Q: The target is the host cell attachment protein from Sphingomonadales.

Target sequence: MQLPHDTHVAVADGNRFVLFRNDGDEGLINLVDASSPDVDTTNRGGAKPEPRDLDERGHAAGVAAFLNKLVLGNEVEKLLIIADPNTLGVMRSHYHGELEKRLVGEIAKTLTNSDTSQIEQAITAA

Starting nanobody, numbered sequentially along its chain: DVQLQASGGGSVQAGGSLRLSCVASQNLDSFEPLGWYRQVPGSQRERVALIFDDNTLYAGSVEGRFTISRDNAKNSIYLQMNNLKPEDSAVYYCRAGGSGVYWGQGTQVTVSS

Here is the predicted structure of the unmutated complex.
């Protein structure tokens, strides 16, 4: 796919989240400003850990909430989301309407362990 | 509306530290995300750091060197800048969100090699 300049790229799985920004234009993707925000929204204070699939759902919901806040605060104008199908499915159920309007696409792949050039190639091939 | 006043800029040698402050005219609870941007002449402002709820977000170029914090009792946010590099030289702006976008006046940071 072609990726507009200043598009943010969120890459997530069941327990990780990395956020990038495209400093390139549609002809040349250049992902910069990689960061790994802490979005742990599971079990705080005293409670036993949830089963693994519930922990991963809590993380996915937390990632969506984080991105909603950035969109609503006008910190993100265009967003691409890359996540495995299960994580993506949970995230979709938590999208704010404004996030949906700014969503340029979704890629159903696990790329959280991939380097930047591998992620750029995956976006180009999509 | 909120008014923001940034301060703490200055000149420092590479490897040095500075602490920026931004004081708001009112409580900041409804003005998230809060943060710092910077601008070099001829370029667009770039995001440096954000703080909202229990979350922080840093530009990759400053992660591990800069720390954003807030003091709600003083209606203030701060940017602690350590291990400064010449490429950190810019005008730094504080920003508040909420129902609008609000900017402080800039404060110049100059890092000499």
């Amino acid at each position: 796919m072609q990726l507009p300049h200043d598009t943010h790229v969120a890459v997530a799985d069941g327990n990780r989240f990395v956020l990038f920004r495209n400093d390139g234009d549609e002809g040349l993707i250049n992902l910069v400003d990689a960061s790994s925000p802490d979005v742990d929204t599971t079990n705080r204070g005293g409670a036993k850990p949830e089963p693994r699939d519930l922990d991963e759902r809590g993380h996915a919901a937390g990632v969506a909430a984080f991105l909603n806040k950035l969109v609503l605060g006008n910190e993100v104008e265009k967003l691409l989301i890359i996540a495995d199908p299960n994580t993506l499915g949970v995230m979709r159920s938590h999208y704010h309407g404004e996030l949906e309007k700014r969503l340029v696409g979704e890629i159903a792949k696990t790329l959280t362990n991939s380097d930047t050039s591998q992620i750029e190639q995956a976006i180009t091939a999509a | 509306d909120v008014q923001l006043q940034a301060s703490g800029g200055g000149s420092v040698q590479a490897g040095g530290s500075l602490r920026l402050s931004c004081v708001a005219s009112q409580n900041l609870d409804s003005f998230e995300p809060l943060g710092w941007y910077r601008q070099v002449p001829g370029s667009q402002r770039e995001r440096v750091a954000l703080i909202f709820d229990d979350n922080t977000l840093y530009a990759g170029s400053v992660e591990g060197r800069f720390t954003i914090s807030r003091d709600n009792a003083k209606n203030s946010i701060y940017l602690q800048m350590n291990n400064l590099k010449p490429e950190d030289s810019a005008v730094y702006y504080c920003r508040a969100g909420g129902s609008g976008v609000y900017w402080g006046q800039g404060t110049q940071v100059t890092v000499s090699s």

A: Every structure and binding outcome discussed here is computed, not measured.

Q: The first design is L50Y. The binder's L50, in CDR2, rests against target E75. What happens?

A: Predicted affinity is far lower, and no reliable binding mode emerges. Tyrosine may be too bulky for the space beside E75.

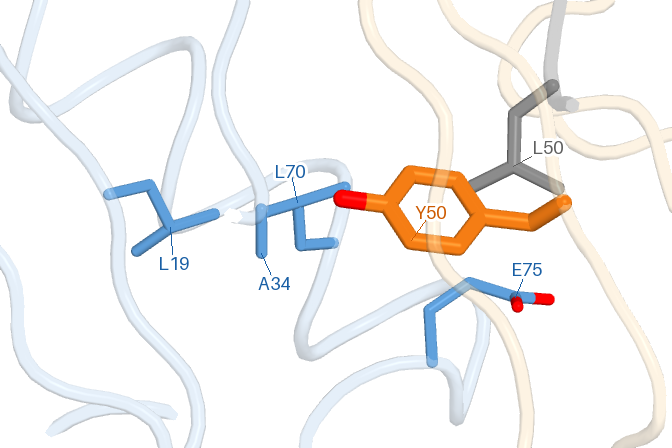
L50Y near target L19, A34, L70 and E75, with the old side chain gray, the new one orange and target residues blue. In every panel, a dashed line is a polar contact in that particular model; the discussion ignores those that don't recur across predictions.

Q: What about L50M at that same E75 contact, together with A59D, where the CDR2 alanine grazes target D33?

A: The pair underperforms badly in silico, leaving the binder's placement uncertain. Aspartate could repel D33, or methionine could fit less well than leucine, but their effects cannot be separated.

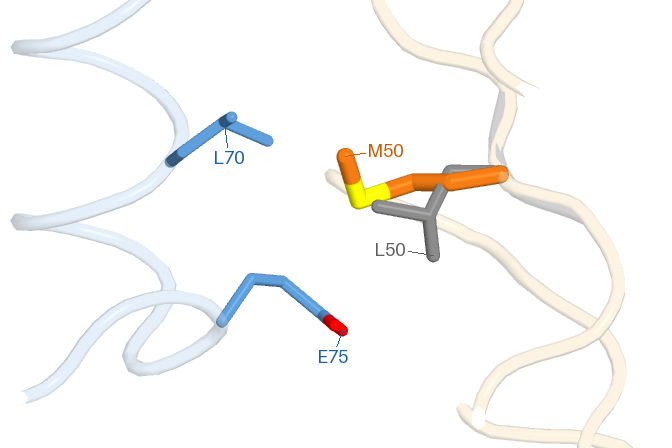
L50M laid onto the earlier pose, with target L70 and E75.

Q: Next come T56P and L57I in CDR2. Binder T56 brushes target P37, while L57 nestles among target L19, P37, F66 and L70.

A: These are predicted to be severely damaging, with no dependable complex. Proline may distort the backbone, and isoleucine's different branching may suit that hydrophobic patch poorly.

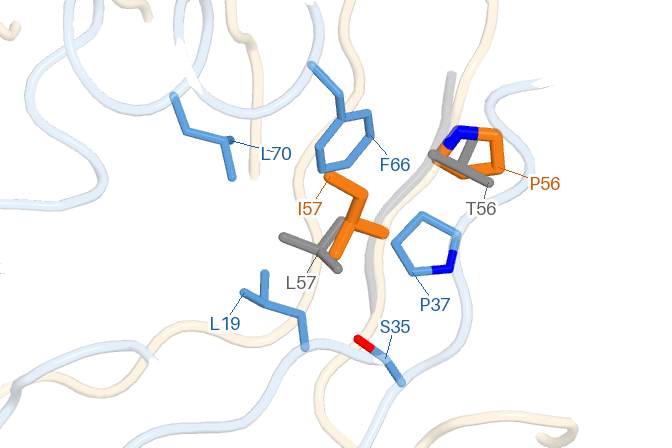
L57I and T56P overlaid on the earlier pose, with target L19, S35, P37, F66 and L70.

Q: In CDR1, P33 lies against target G73 and E75. How does P33G fare?

A: It greatly underperforms in silico and finds no clear docking position. Glycine removes both the ring's surface and its rigidity, which plausibly loosens the loop.

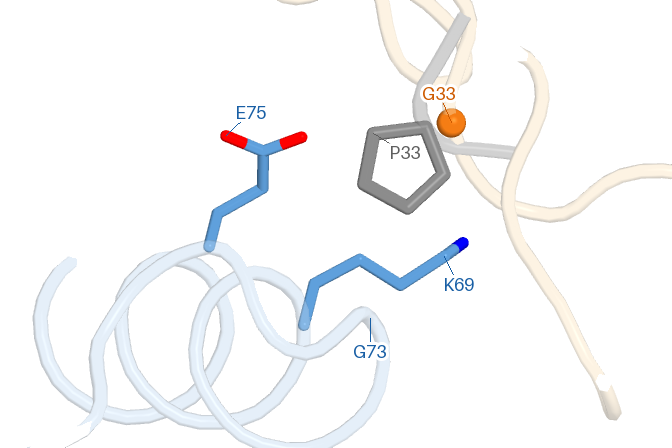
P33G laid onto the earlier pose, with target K69, G73 and E75.

Q: L50F with L57F replaces both the leucine beside target E75 and the one in the hydrophobic patch. What follows?

A: Much lower predicted affinity, without trustworthy contacts. Phenylalanine is also hydrophobic, so size or shape probably matters at one or both sites.

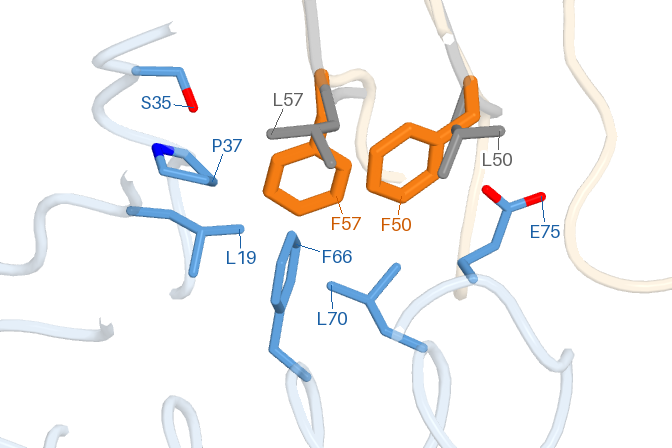
L57F and L50F overlaid on the earlier pose, with target L19, S35, P37, F66, L70 and E75.

Q: And L50M with T56N, changing the contact with target E75 and the light touch on target P37?

A: This is predicted to be highly damaging, and the complex is poorly defined. Methionine now appears in two poor designs, which casts suspicion on it without isolating it.

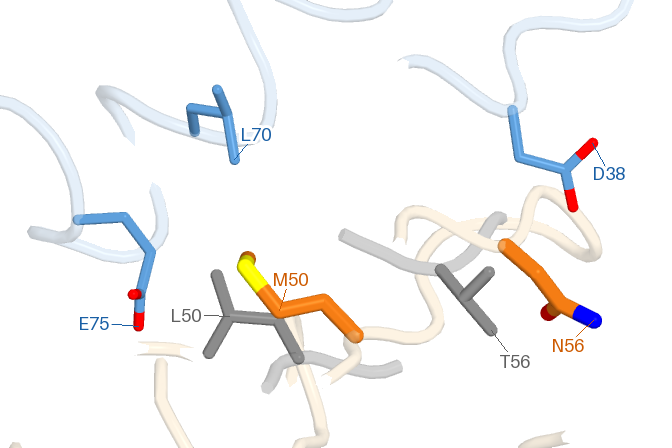
T56N and L50M, with target D38, L70 and E75.

Q: Y58 in CDR2 only skims target S35. What does Y58Q do?

A: It is predicted to be tolerated, performing about the same, and is not carried forward. Glutamine also skims S35, suggesting a peripheral position. Binder N55, T56 and E63 gain hydrogen bonds to the target backbone at D40, D38 and S36, respectively, while binder L57 loses target L70.

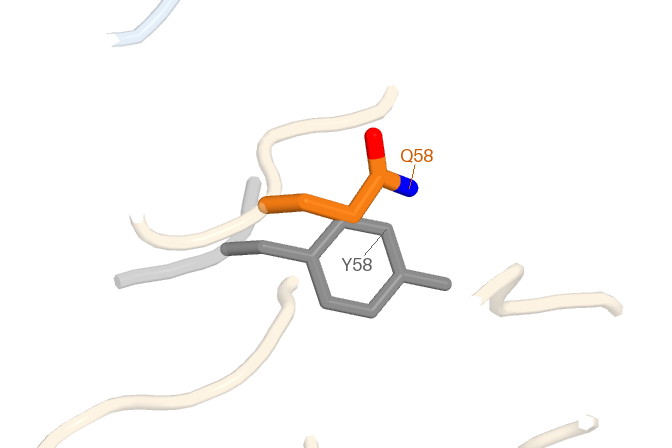
Y58Q, with no target residue close enough to draw.

Q: How about L57H, at the leucine touching target L19, P37, F66 and L70?

A: Predicted affinity is far lower, with no settled orientation. A polar ring is probably a poor match for those nonpolar neighbours.

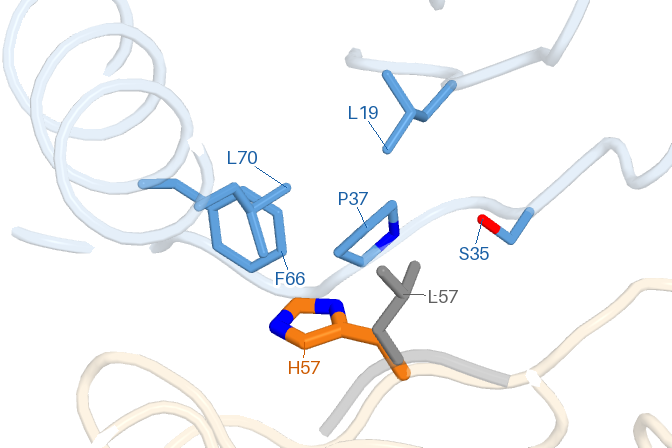
L57H laid onto the earlier pose, with target L19, S35, P37, F66 and L70.

Q: D53P and A59I come together in CDR2. Binder D53 forms a salt bridge with target K69, and A59 just reaches target D33.

A: The design underperforms heavily in silico and cannot be placed reliably, so the start remains the running best. Losing the salt bridge is a plausible cause, though proline's backbone constraint or isoleucine's bulk could contribute.

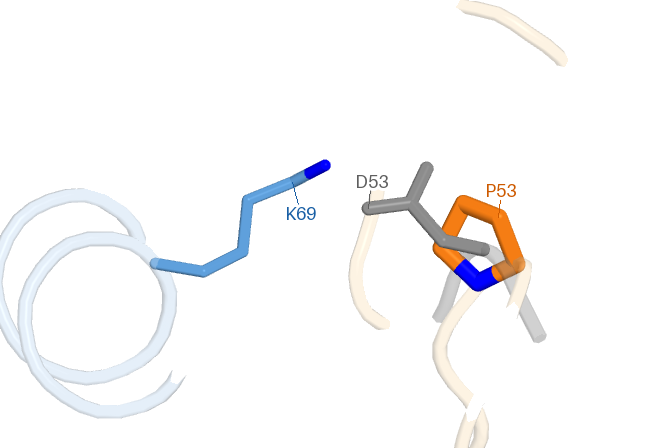
D53P overlaid on the earlier pose, with target K69.

Q: What of T56K with R95K? Binder T56 brushes target P37. R95, in CDR3, hydrogen-bonds to the backbone of target G73 and lies against target E75 in a salt bridge.

A: This pair outperforms the start in silico and becomes the running best. K56 lightly touches target P37 and F66, while K95 retains only the salt bridge. The contacts do not explain the gain, and neither substitution can be credited alone.

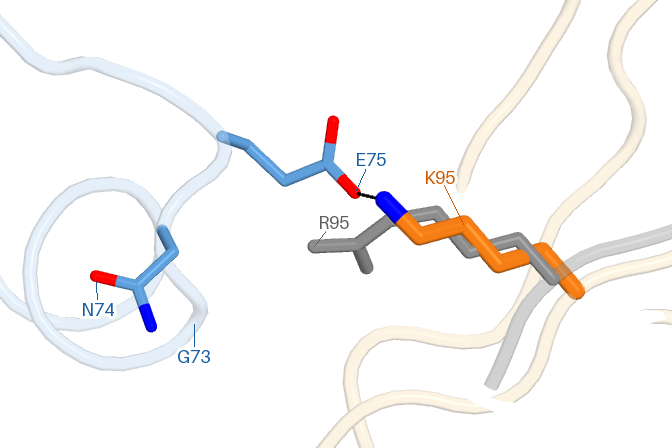
R95K, with target G73, N74 and E75.

Q: On that background come P33I and L57Y. Binder P33 now leans on target G73, and L57 still meets target L19, P37, F66 and L70.

A: Together they are predicted to be very damaging, yielding no credible arrangement. Tyrosine may crowd the patch, although a cost from P33I cannot be excluded.

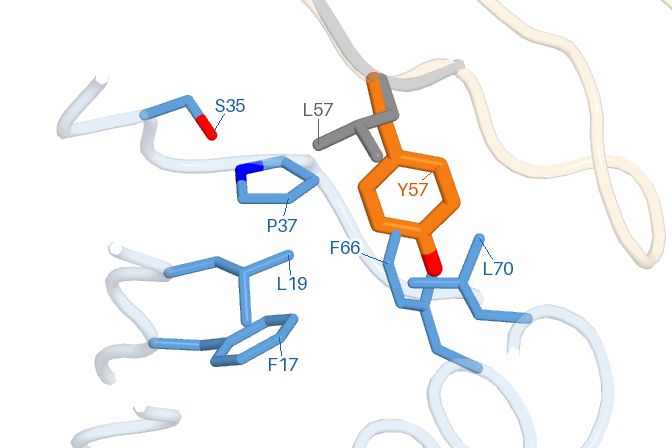
L57Y laid onto the earlier pose, with target F17, L19, S35, P37, F66 and L70.

Q: L50K puts a positive charge where leucine touches target E75. How does it compare?

A: Its predicted affinity is much lower than that of the running best, and its binding mode is unresolved. Perhaps partly burying lysine costs more than the nearby acid repays.

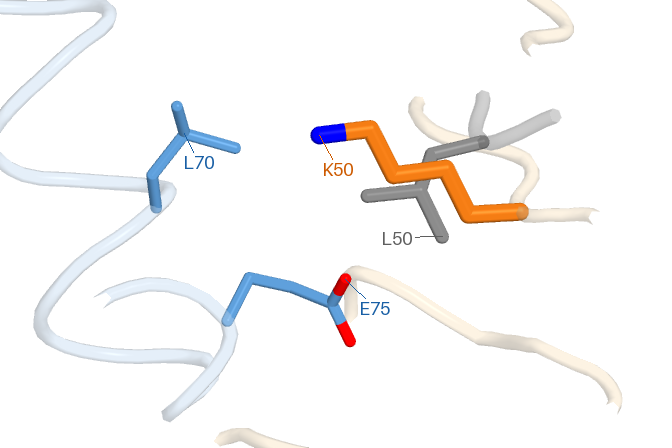
L50K, with target L70 and E75.

Q: What about P33T, at the proline against target G73?

A: It is predicted to be advantageous and joins T56K and R95K in the running best. T33 hydrogen-bonds to the backbone of G73 and touches target G73 and E75. Binder E32 and Y37 gain close contact with target L72 and E75, respectively, and binder K95 bonds to the backbone of target N74. Threonine probably helps by adding a hydroxyl while retaining compact bulk, which glycine lacks.

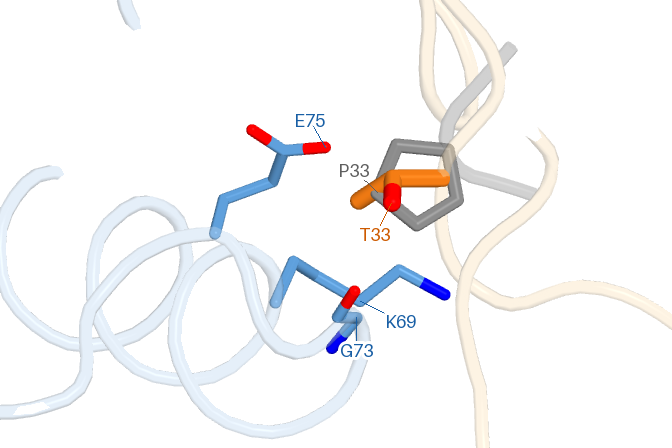
P33T, with target K69, G73 and E75.

Q: Now take E32V with K95H. E32, in CDR1, has a salt bridge to target K69 and touches target L72 and G73. K95 pairs closely with target E75 and bonds to the backbone of target N74.

A: Predicted affinity is higher, and both substitutions carry forward. V32 sits against K69, L72 and G73, while H95 touches and hydrogen-bonds to E75. Binder T33 gains a hydrogen bond to E75, and binder G98 a backbone-to-backbone one with G73. Binder T33, Y37 and V101 lose packing against target G73, E75 and N74, respectively. Valine's fit and the new hydrogen bonds may outweigh the lost salt bridges, but each substitution's share is unknown.

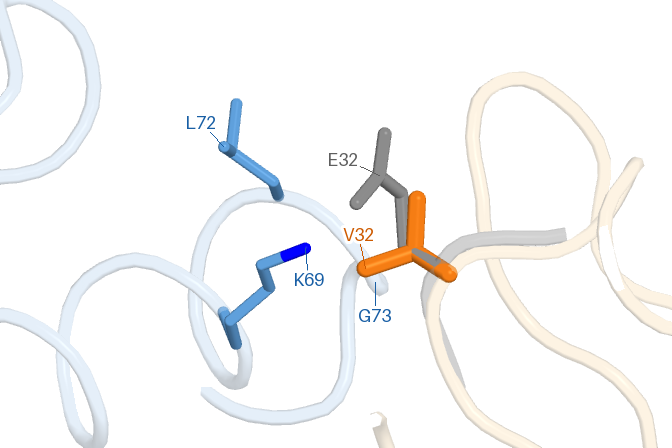
E32V, with target K69, L72 and G73.

Q: How do L50H and D54T fare? Binder L50 touches target E75, and D54 in CDR2 sits near the similarly charged target D40.

A: They underperform by a wide margin in silico, with no convincing complex. Any relief of repulsion may be swamped by losing L50, though the pair cannot establish that.

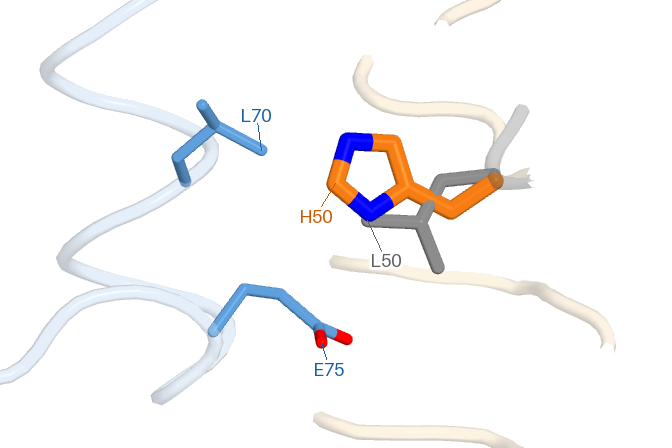
L50H overlaid on the earlier pose, with target L70 and E75.

Q: And L57I alone? That leucine currently contacts target L19, F66 and L70.

A: The substitution is predicted to be strongly damaging. I57 keeps F66 but trades L19 and L70 for target S35 and P37, and binder G98 loses its backbone bond to target G73. Branching nearer the backbone apparently keeps isoleucine from filling the patch as leucine does.

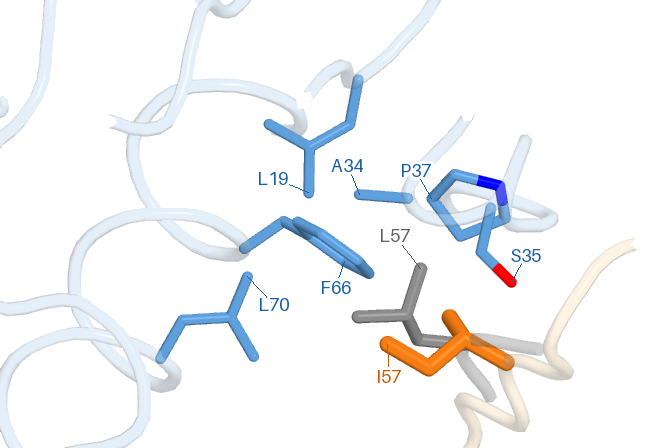
L57I, with target L19, A34, S35, P37, F66 and L70.

Q: Which design is best overall?

A: The one carrying E32V, P33T, T56K and R95H, the histidine arriving by way of lysine. It far outperforms the start in silico, and its interface is predicted with confidence.

Its sequence: DVQLQASGGGSVQAGGSLRLSCVASQNLDSFVTLGWYRQVPGSQRERVALIFDDNKLYAGSVEGRFTISRDNAKNSIYLQMNNLKPEDSAVYYCHAGGSGVYWGQGTQVTVSS

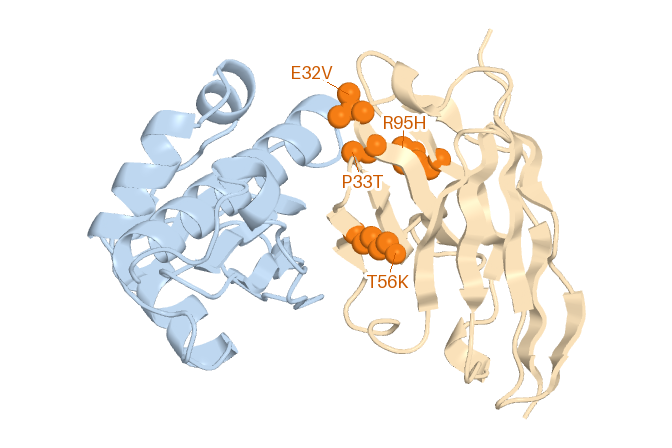
The whole final complex, target pale blue and binder pale orange, with side chains that differ from the start as orange spheres.

Q: What does this target want from a binder?

A: The predictions favor closely fitted hydrophobic residues in CDR2: leucine at 57 against target L19, F66 and L70, and leucine at 50 beside target E75. Binder F52 also covers target F66, K69 and L70, though it is never varied.

Around target E75, they favor hydrogen-bonding partners: binder T33 and H95, alongside the unchanged framework residues Y37 and R47. R47 supplies a salt bridge to E75 and also bonds to target H8. Nearby, the favored design sets V32 against the target helix at K69, L72 and G73, pairs D53 with K69, and uses the G98 backbone to bond to target G73 and N74.

The predictions argue against glycine at binder position 33, against D53P combined with A59I, and above all against replacing either leucine. Every design that alters binder L50 or L57 has far lower predicted affinity, even with a change as modest as leucine to isoleucine.